Scientist: An isoleucine sits in a loop just after a run of acidic residues, marking the site on our target, a YbjN domain-containing protein from Neisseriaceae.

The target sequence is MANNAESTKKAITLYLNKKSLKYKYDEEINCFVLGFSNRNKPDVNFKLTISIQEDGDFIQFFSILKLHSSCNKIQESLFNENLTKKLIKWTILQEEKTAICFVDIFIDEEEEISYRKIDRALKTIQSSINSLTNLFLFD

The starting nanobody (VHH) is EVQLVESGGGLVQPGRSLTLSCAASGSIEQDDIMGWYRQAPGKQRELVAAIMALLINYADSVKGRFTISRDNAKNSIYLQMNSLRPEDTALYYCARIDFDDGVNYYWGQGTQVTVSS

Co-folded model of the target and the binder:
Amino acid sequence: MANNAESTKKAITLYLNKKSLKYKYDEEINCFVLGFSNRNKPDVNFKLTISIQEDGDFIQFFSILKLHSSCNKIQESLFNENLTKKLIKWTILQEEKTAICFVDIFIDEEEEISYRKIDRALKTIQSSINSLTNLFLFD
Amino acid sequence: EVQLVESGGGLVQPGRSLTLSCAASGSIEQDDIMGWYRQAPGKQRELVAAIMALLINYADSVKGRFTISRDNAKNSIYLQMNSLRPEDTALYYCARIDFDDGVNYYWGQGTQVTVSS
Repeated sequence: MANNAESTKKAITLYLNKKSLKYKYDEEINCFVLGFSNRNKPDVNFKLTISIQEDGDFIQFFSILKLHSSCNKIQESLFNENLTKKLIKWTILQEEKTAICFVDIFIDEEEEISYRKIDRALKTIQSSINSLTNLFLFD
Repeated sequence: EVQLVESGGGLVQPGRSLTLSCAASGSIEQDDIMGWYRQAPGKQRELVAAIMALLINYADSVKGRFTISRDNAKNSIYLQMNSLRPEDTALYYCARIDFDDGVNYYWGQGTQVTVSS
């Protein structure tokens, strides 16, 4: 099987550098970790992880957020988000009071993940979190 | 400040199974990566399996034979190793990877797995 891991890493690195986004990268796990904030809502801060998997052909963008224990409609809100937003999916780890959102991108062998796919994945996660901020605890 | 303690290693025959356990002394955050690494004599340490929340990665050499799992209530991860082969012989380390201030690795002491006739 072709190994796209290095080309996928390079494509993501070029995207992040061009956007001047600060990140940390772990070579052994092949993950980028970024911090985001909302300039209009500075209390809204979250981490976003980009995980390169399956020899570089599967790229998973995700964020993990702590749920506000007092919110009444968490499941309904996440179900509605899953039904109405493209690319992004949310789930809950109930005992942990934690929500996870993710965007999964699969590419063909010898394909390079496009700048536009990376850009849309990041913006989709950011937009979805920003539309649901009342569900979460932010540090 | 988180301490990791591995257990469950031992000497087994090829084709048999072992379960490794790793207990953390403190709370593990859901966005921390927990994993199993191994180092055979004369070789570099390599990733075996990693878990972050529900997301799981395996090294190609162990796919289909090894299963990582996590019990958040016990702050523990496990490695179920089936169909063991002599090439699986190594010192197995539990690791926590933390991204709060750069990339920080926290390692256990290791548990020896030896697969031999």

How should I read the comparisons?

Colleague: Every effect on binding comes from computation, as does every structure, and none is measured. Numbering runs sequentially along each chain, not by an antibody scheme.

Scientist: In the binder's CDR2, L54 rests against target L93. Is binding preserved in the L54P variant?

Colleague: No, it's predicted to be reduced, and no reliable pose emerges. Proline may remove a hydrophobic contact or distort the loop. Leucine stays.

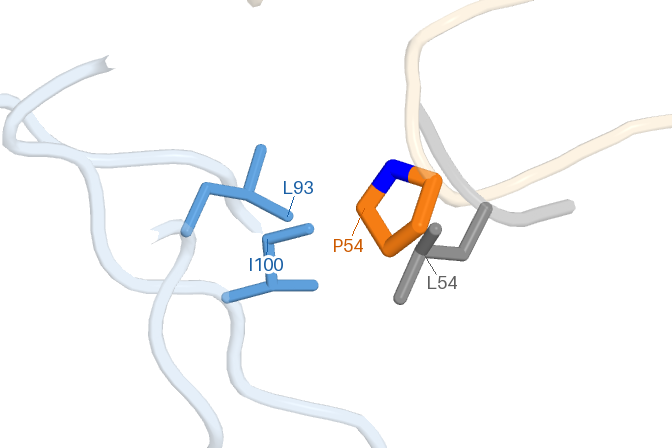
L54P near target L93 and I100, with the old side chain gray, the new one orange and target residues blue. Dashes in these pictures mark polar contacts in a single prediction; the discussion ignores those that don't recur across predictions.

Scientist: D31 in CDR1 forms a salt bridge with target K47 and touches target I64, while Y105 in CDR3 hydrogen-bonds to target D26. Suppose D31E/Y105E were present. Would this be a poorer binder?

Colleague: Yes, a poorer one by prediction, so both edits are dropped. Its placement is uncertain. Glutamate near target D26 could be repelled, but neither edit can be blamed alone.

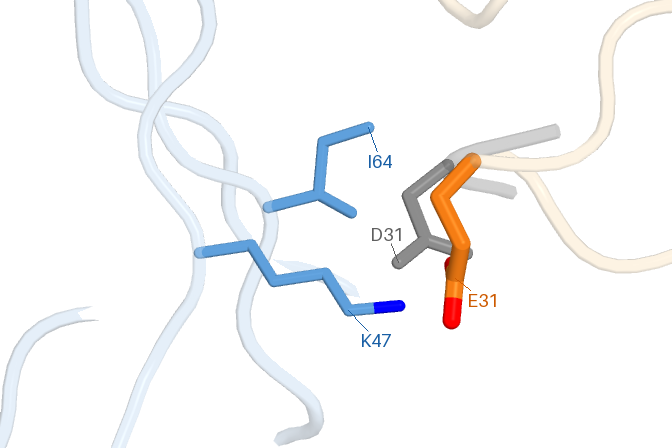
D31E beside target K47 and I64.

Scientist: E29 in CDR1 pairs with target K66, and G102 in CDR3 grazes target K24. Would E29Q/G102D be a gain or a loss?

Colleague: Neither one, as modelled, and the start remains the best design so far. The salt bridge goes, binder D102 still only grazes K24, and binder D101 gains a backbone hydrogen bond to that lysine. The bridge may be dispensable, or its loss offset.

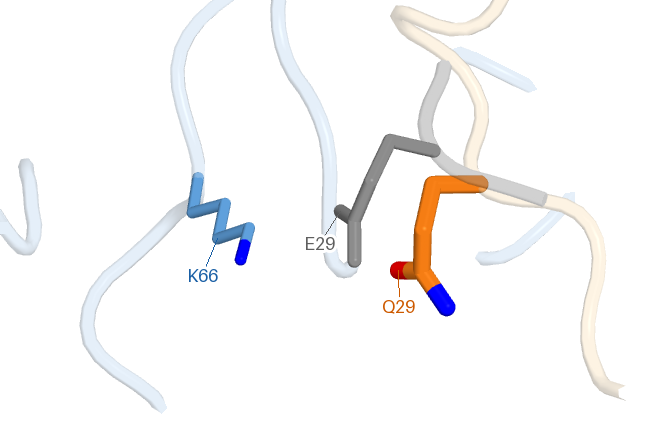
E29Q beside target K66.

Scientist: N57 in CDR2 brushes target I29 and Q53, and binder Y105 has its hydrogen bond to target D26. Does N57K/Y105R bring about stronger binding?

Colleague: Yes, far stronger binding is predicted, making this the best design so far. Binder K57 hydrogen-bonds to the backbone of target E28 and lies against I29, while binder R105 forms salt bridges with target D26 and E28. Binder Q30 leaves target E96, and binder D60 no longer sits near the like-charged target D55. Positive charge plausibly suits this acidic region, though the credit can't be divided here.

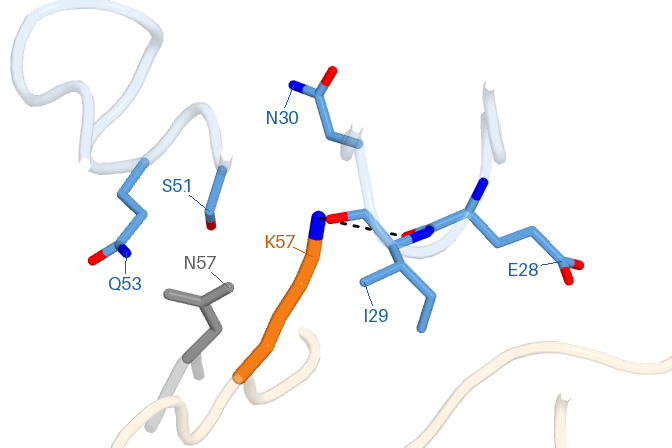
N57K among target E28, I29, N30, S51 and Q53.

Scientist: Q30 in CDR1 leans on target L93 and T98. Would Q30S make a stronger or a weaker candidate?

Colleague: Neither; it seems equivalent in the prediction and isn't kept. Serine only skims target I64 and T98, suggesting that glutamine's packing adds little.

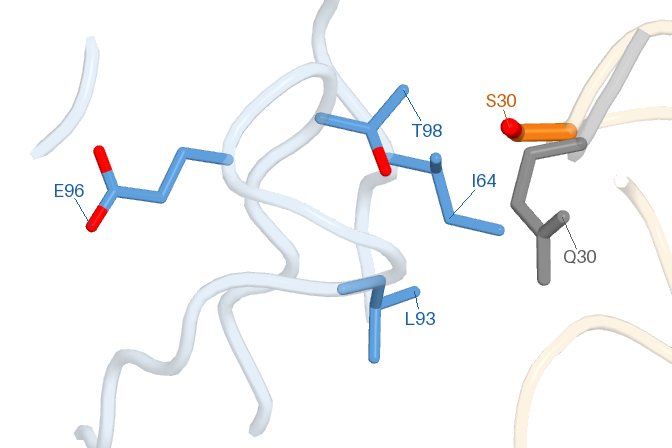
Q30S with target I64, L93, E96 and T98.

Scientist: A50 in CDR2 just reaches target I29. Does A50G confer improved recognition?

Colleague: No, predicted recognition worsens, so alanine stays. Glycine makes no lasting contact, binder I97 comes off target I29, and binder V103 comes off target D26. That small methyl group may help hold the surrounding surface in shape.

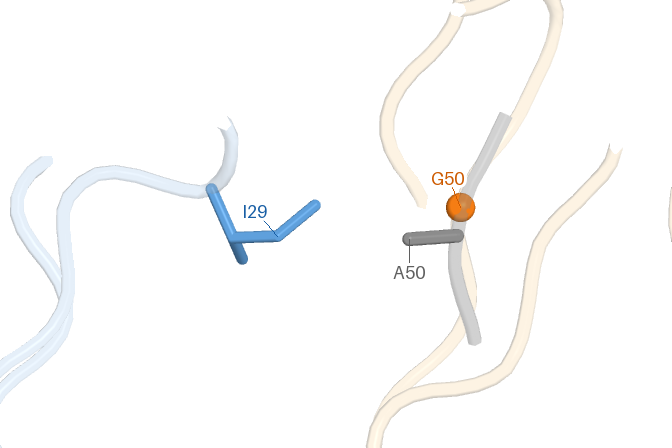
A50G beside target I29.

Scientist: Binder Q30 contacts target L93 and T98, and V103 in CDR3 contacts target D26. Is binding preserved with Q30S/V103I?

Colleague: Yes, essentially preserved in the model; neither edit carries forward. The serine hydrogen-bonds to target E96 and the isoleucine settles against target K24, apparently an even trade.

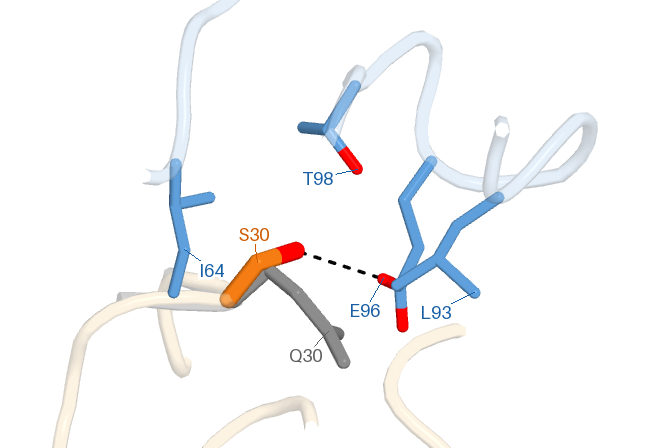
Q30S near target I64, L93, E96 and T98.

Scientist: I97 in CDR3 sits against target I29. With I97N, would this become a poorer binder?

Colleague: Yes, a poorer one is expected, so isoleucine stays. Asparagine merely brushes target D26, which binder V103 no longer contacts, although binder Q30 gains a hydrogen bond to target E96. A polar amide is probably a poor substitute for hydrophobic cover over I29.

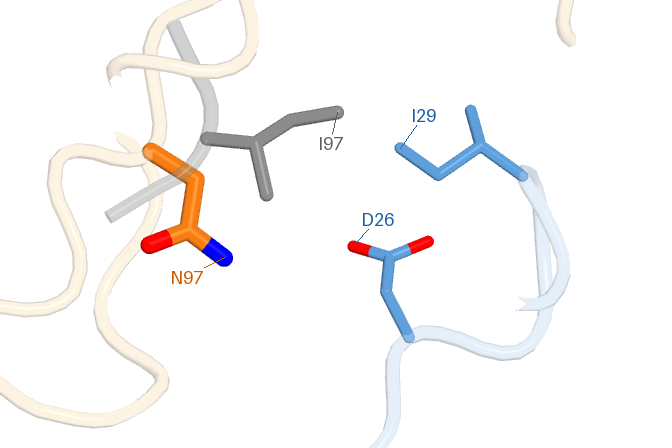
I97N with target D26 and I29.

Scientist: F99 in CDR3 lies across target K24, D26 and V33, with a backbone hydrogen bond to K24. Binder R105 pairs with target D26 and E28. Would F99L/R105K be a gain or a loss?

Colleague: A computed loss, and both are set aside. Lysine keeps the salt bridges, whereas leucine retains only target V33. That points toward the missing aromatic ring without isolating it.

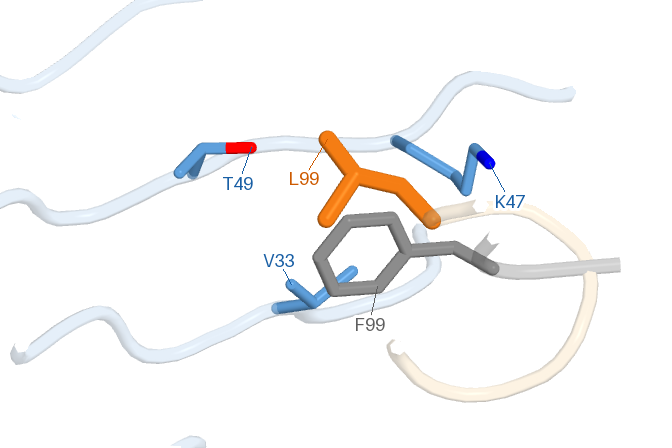
F99L near target V33, K47 and T49, with the old binder laid onto the new pose.

Scientist: L55 in CDR2 rests on target Q53 and F62. Does L55S bring stronger binding than the best design so far?

Colleague: No; predicted binding about matches it, and leucine stays. Serine lightly touches target S51, Q53 and Q60, while binder F99 picks up target C31. Bulk at binder position 55 seems optional.

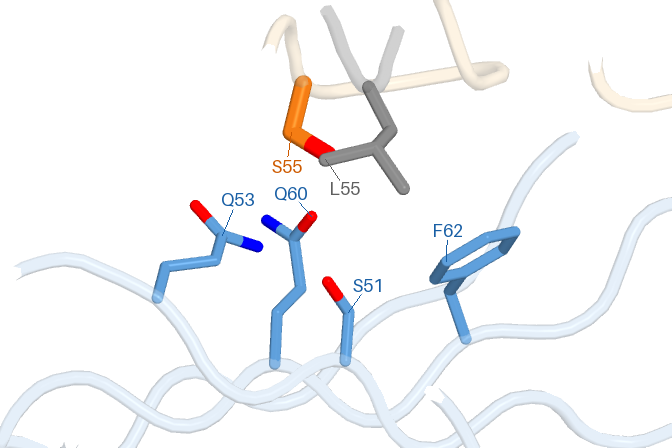
L55S among target S51, Q53, Q60 and F62.

Scientist: Binder L55 still meets target Q53 and F62, and binder K57 holds target I29 and the E28 backbone. Would L55Y/K57Y be a stronger or a weaker candidate?

Colleague: Neither; it's modelled as equivalent and isn't adopted. Binder Y55 skims target Q53 and Q60, binder Y57 finds no stable partner, and binder A53 loses target I64. The contacts don't explain why this costs so little, but they caution against calling the lysine essential.

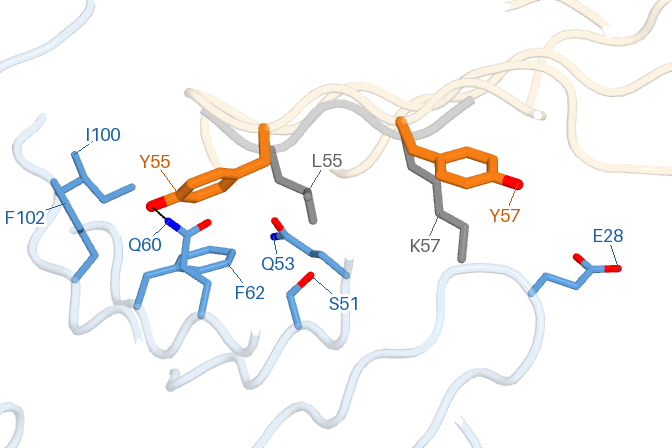
L55Y/K57Y with target E28, S51, Q53, Q60 and F62.

Scientist: In CDR2, M52 touches target F62, while I56 has no consistent contact. Does M52V/I56T improve recognition?

Colleague: Yes, predicted recognition improves, and this becomes the best design so far. Valine meets target F62 and I64, and threonine grazes target Q53. Binder Q30, A53 and L55 gain contacts with target E96, I100 and Q60, respectively. Binder E29 loses its bridge to target K66, and binder Y37 and K57 lose hydrogen bonds to target E28. Compact valine may seat the loop better on the hydrophobic strands, though threonine could contribute.

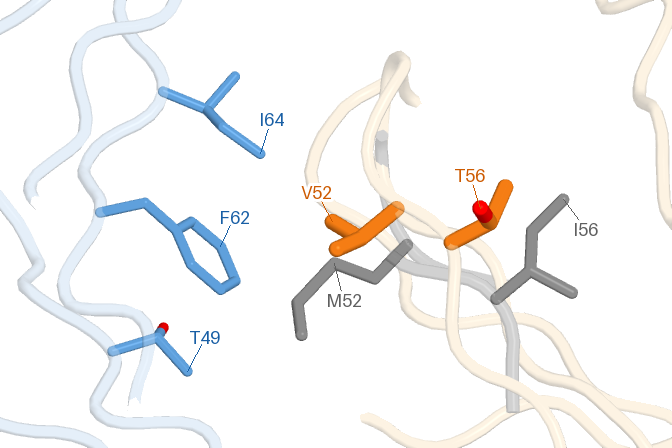
M52V/I56T near target T49, F62 and I64.

Scientist: Also in CDR2, A53 contacts target I64 and I100, and L54 contacts target L93 and I100. Is binding preserved with A53P/L54F?

Colleague: No, it's predicted to fall sharply, so neither is kept. Proline retains target I64, and phenylalanine lies on target Q60, I100 and F102. Binder Q30, V52 and L55 lose target L93, I64 and F62, respectively, although binder E29, Y37 and I97 regain contacts. A stiffer, bulkier loop probably fits the strands less well.

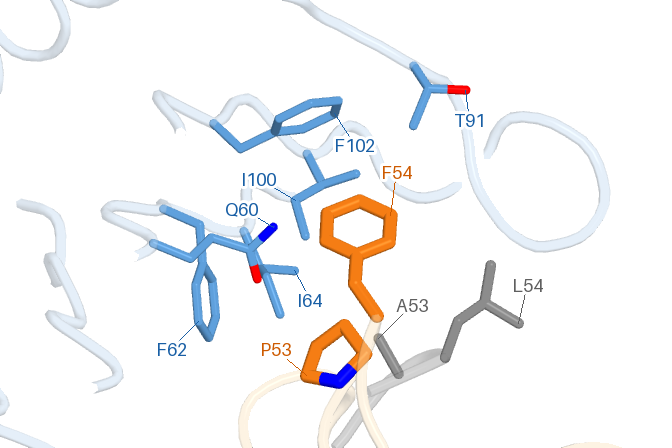
A53P/L54F near target Q60, F62, I64, I100 and F102, with the old binder laid onto the new pose.

Scientist: Binder F99 still spans target K24, D26 and V33, with its backbone bond to K24. Suppose F99D were present. Would the binder be poorer?

Colleague: Yes, far poorer by prediction, with no dependable pose, so phenylalanine stays. Aspartate removes the broad ring and puts negative charge near target D26; both likely hurt.

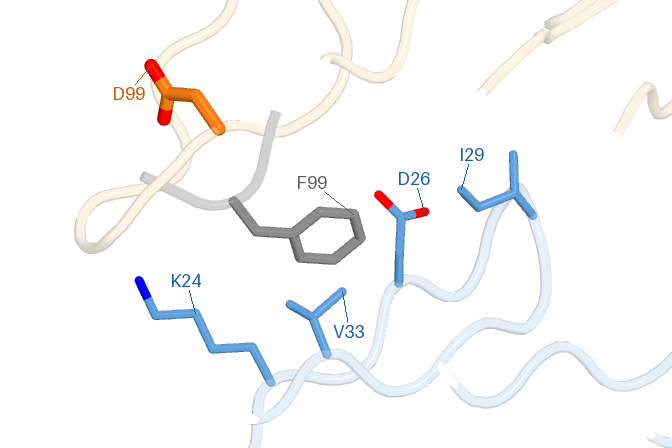
F99D with target K24, D26, I29 and V33.

Scientist: Binder R105 forms salt bridges with target D26 and E28 and also presses against E28. Would R105Y be a gain or a loss?

Colleague: A predicted gain, and it's kept. Tyrosine hydrogen-bonds to target D26 and rests against it. Binder A50 and I97 close onto target I29 as binder I33 leaves it, and binder D100 gains a backbone hydrogen bond to target K24. Fit may matter more here than positive charge. This also hints that N57K drove the earlier paired gain, though the background has changed.

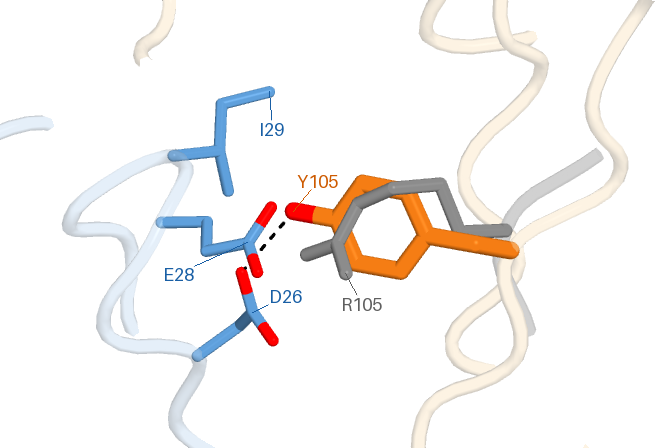
R105Y beside target D26, E28 and I29.

Scientist: Which design is best overall?

Colleague: That one, which differs from the start by M52V/I56T/N57K. It's predicted to bind far better than the start, with a confidently modelled interface.

Its sequence is EVQLVESGGGLVQPGRSLTLSCAASGSIEQDDIMGWYRQAPGKQRELVAAIVALLTKYADSVKGRFTISRDNAKNSIYLQMNSLRPEDTALYYCARIDFDDGVNYYWGQGTQVTVSS

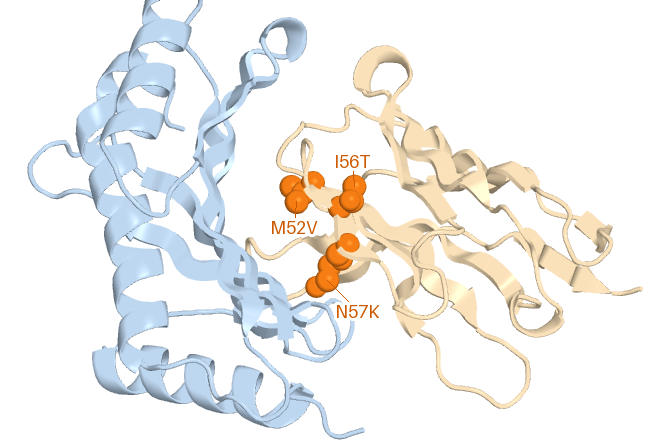
The whole final complex, with the target pale blue, the binder pale orange and side chains that differ from the start as orange spheres.

Scientist: So what does this target want from a binder?

Colleague: The predictions favor hydrophobic cover for target I29 from binder A50 and I97, and aromatic rings in CDR3: F99 across target K24, D26 and V33, and Y105 hydrogen-bonding to target D26. In CDR2, they favor compact V52 and A53 with aliphatic L54 over the patch formed by target F62, I64, L93 and I100, with valine's benefit seen only alongside T56. Binder K57 ends up hydrogen-bonding to target S51 and the backbone of target I29 and I52, though tyrosine is tolerated there alongside L55Y. Binder positions 30 and 55 are forgiving.

They disfavor glycine at binder position 50, asparagine at 97, aspartate at 99 and proline at 54. The pairs A53P/L54F, D31E/Y105E and F99L/R105K are also best avoided.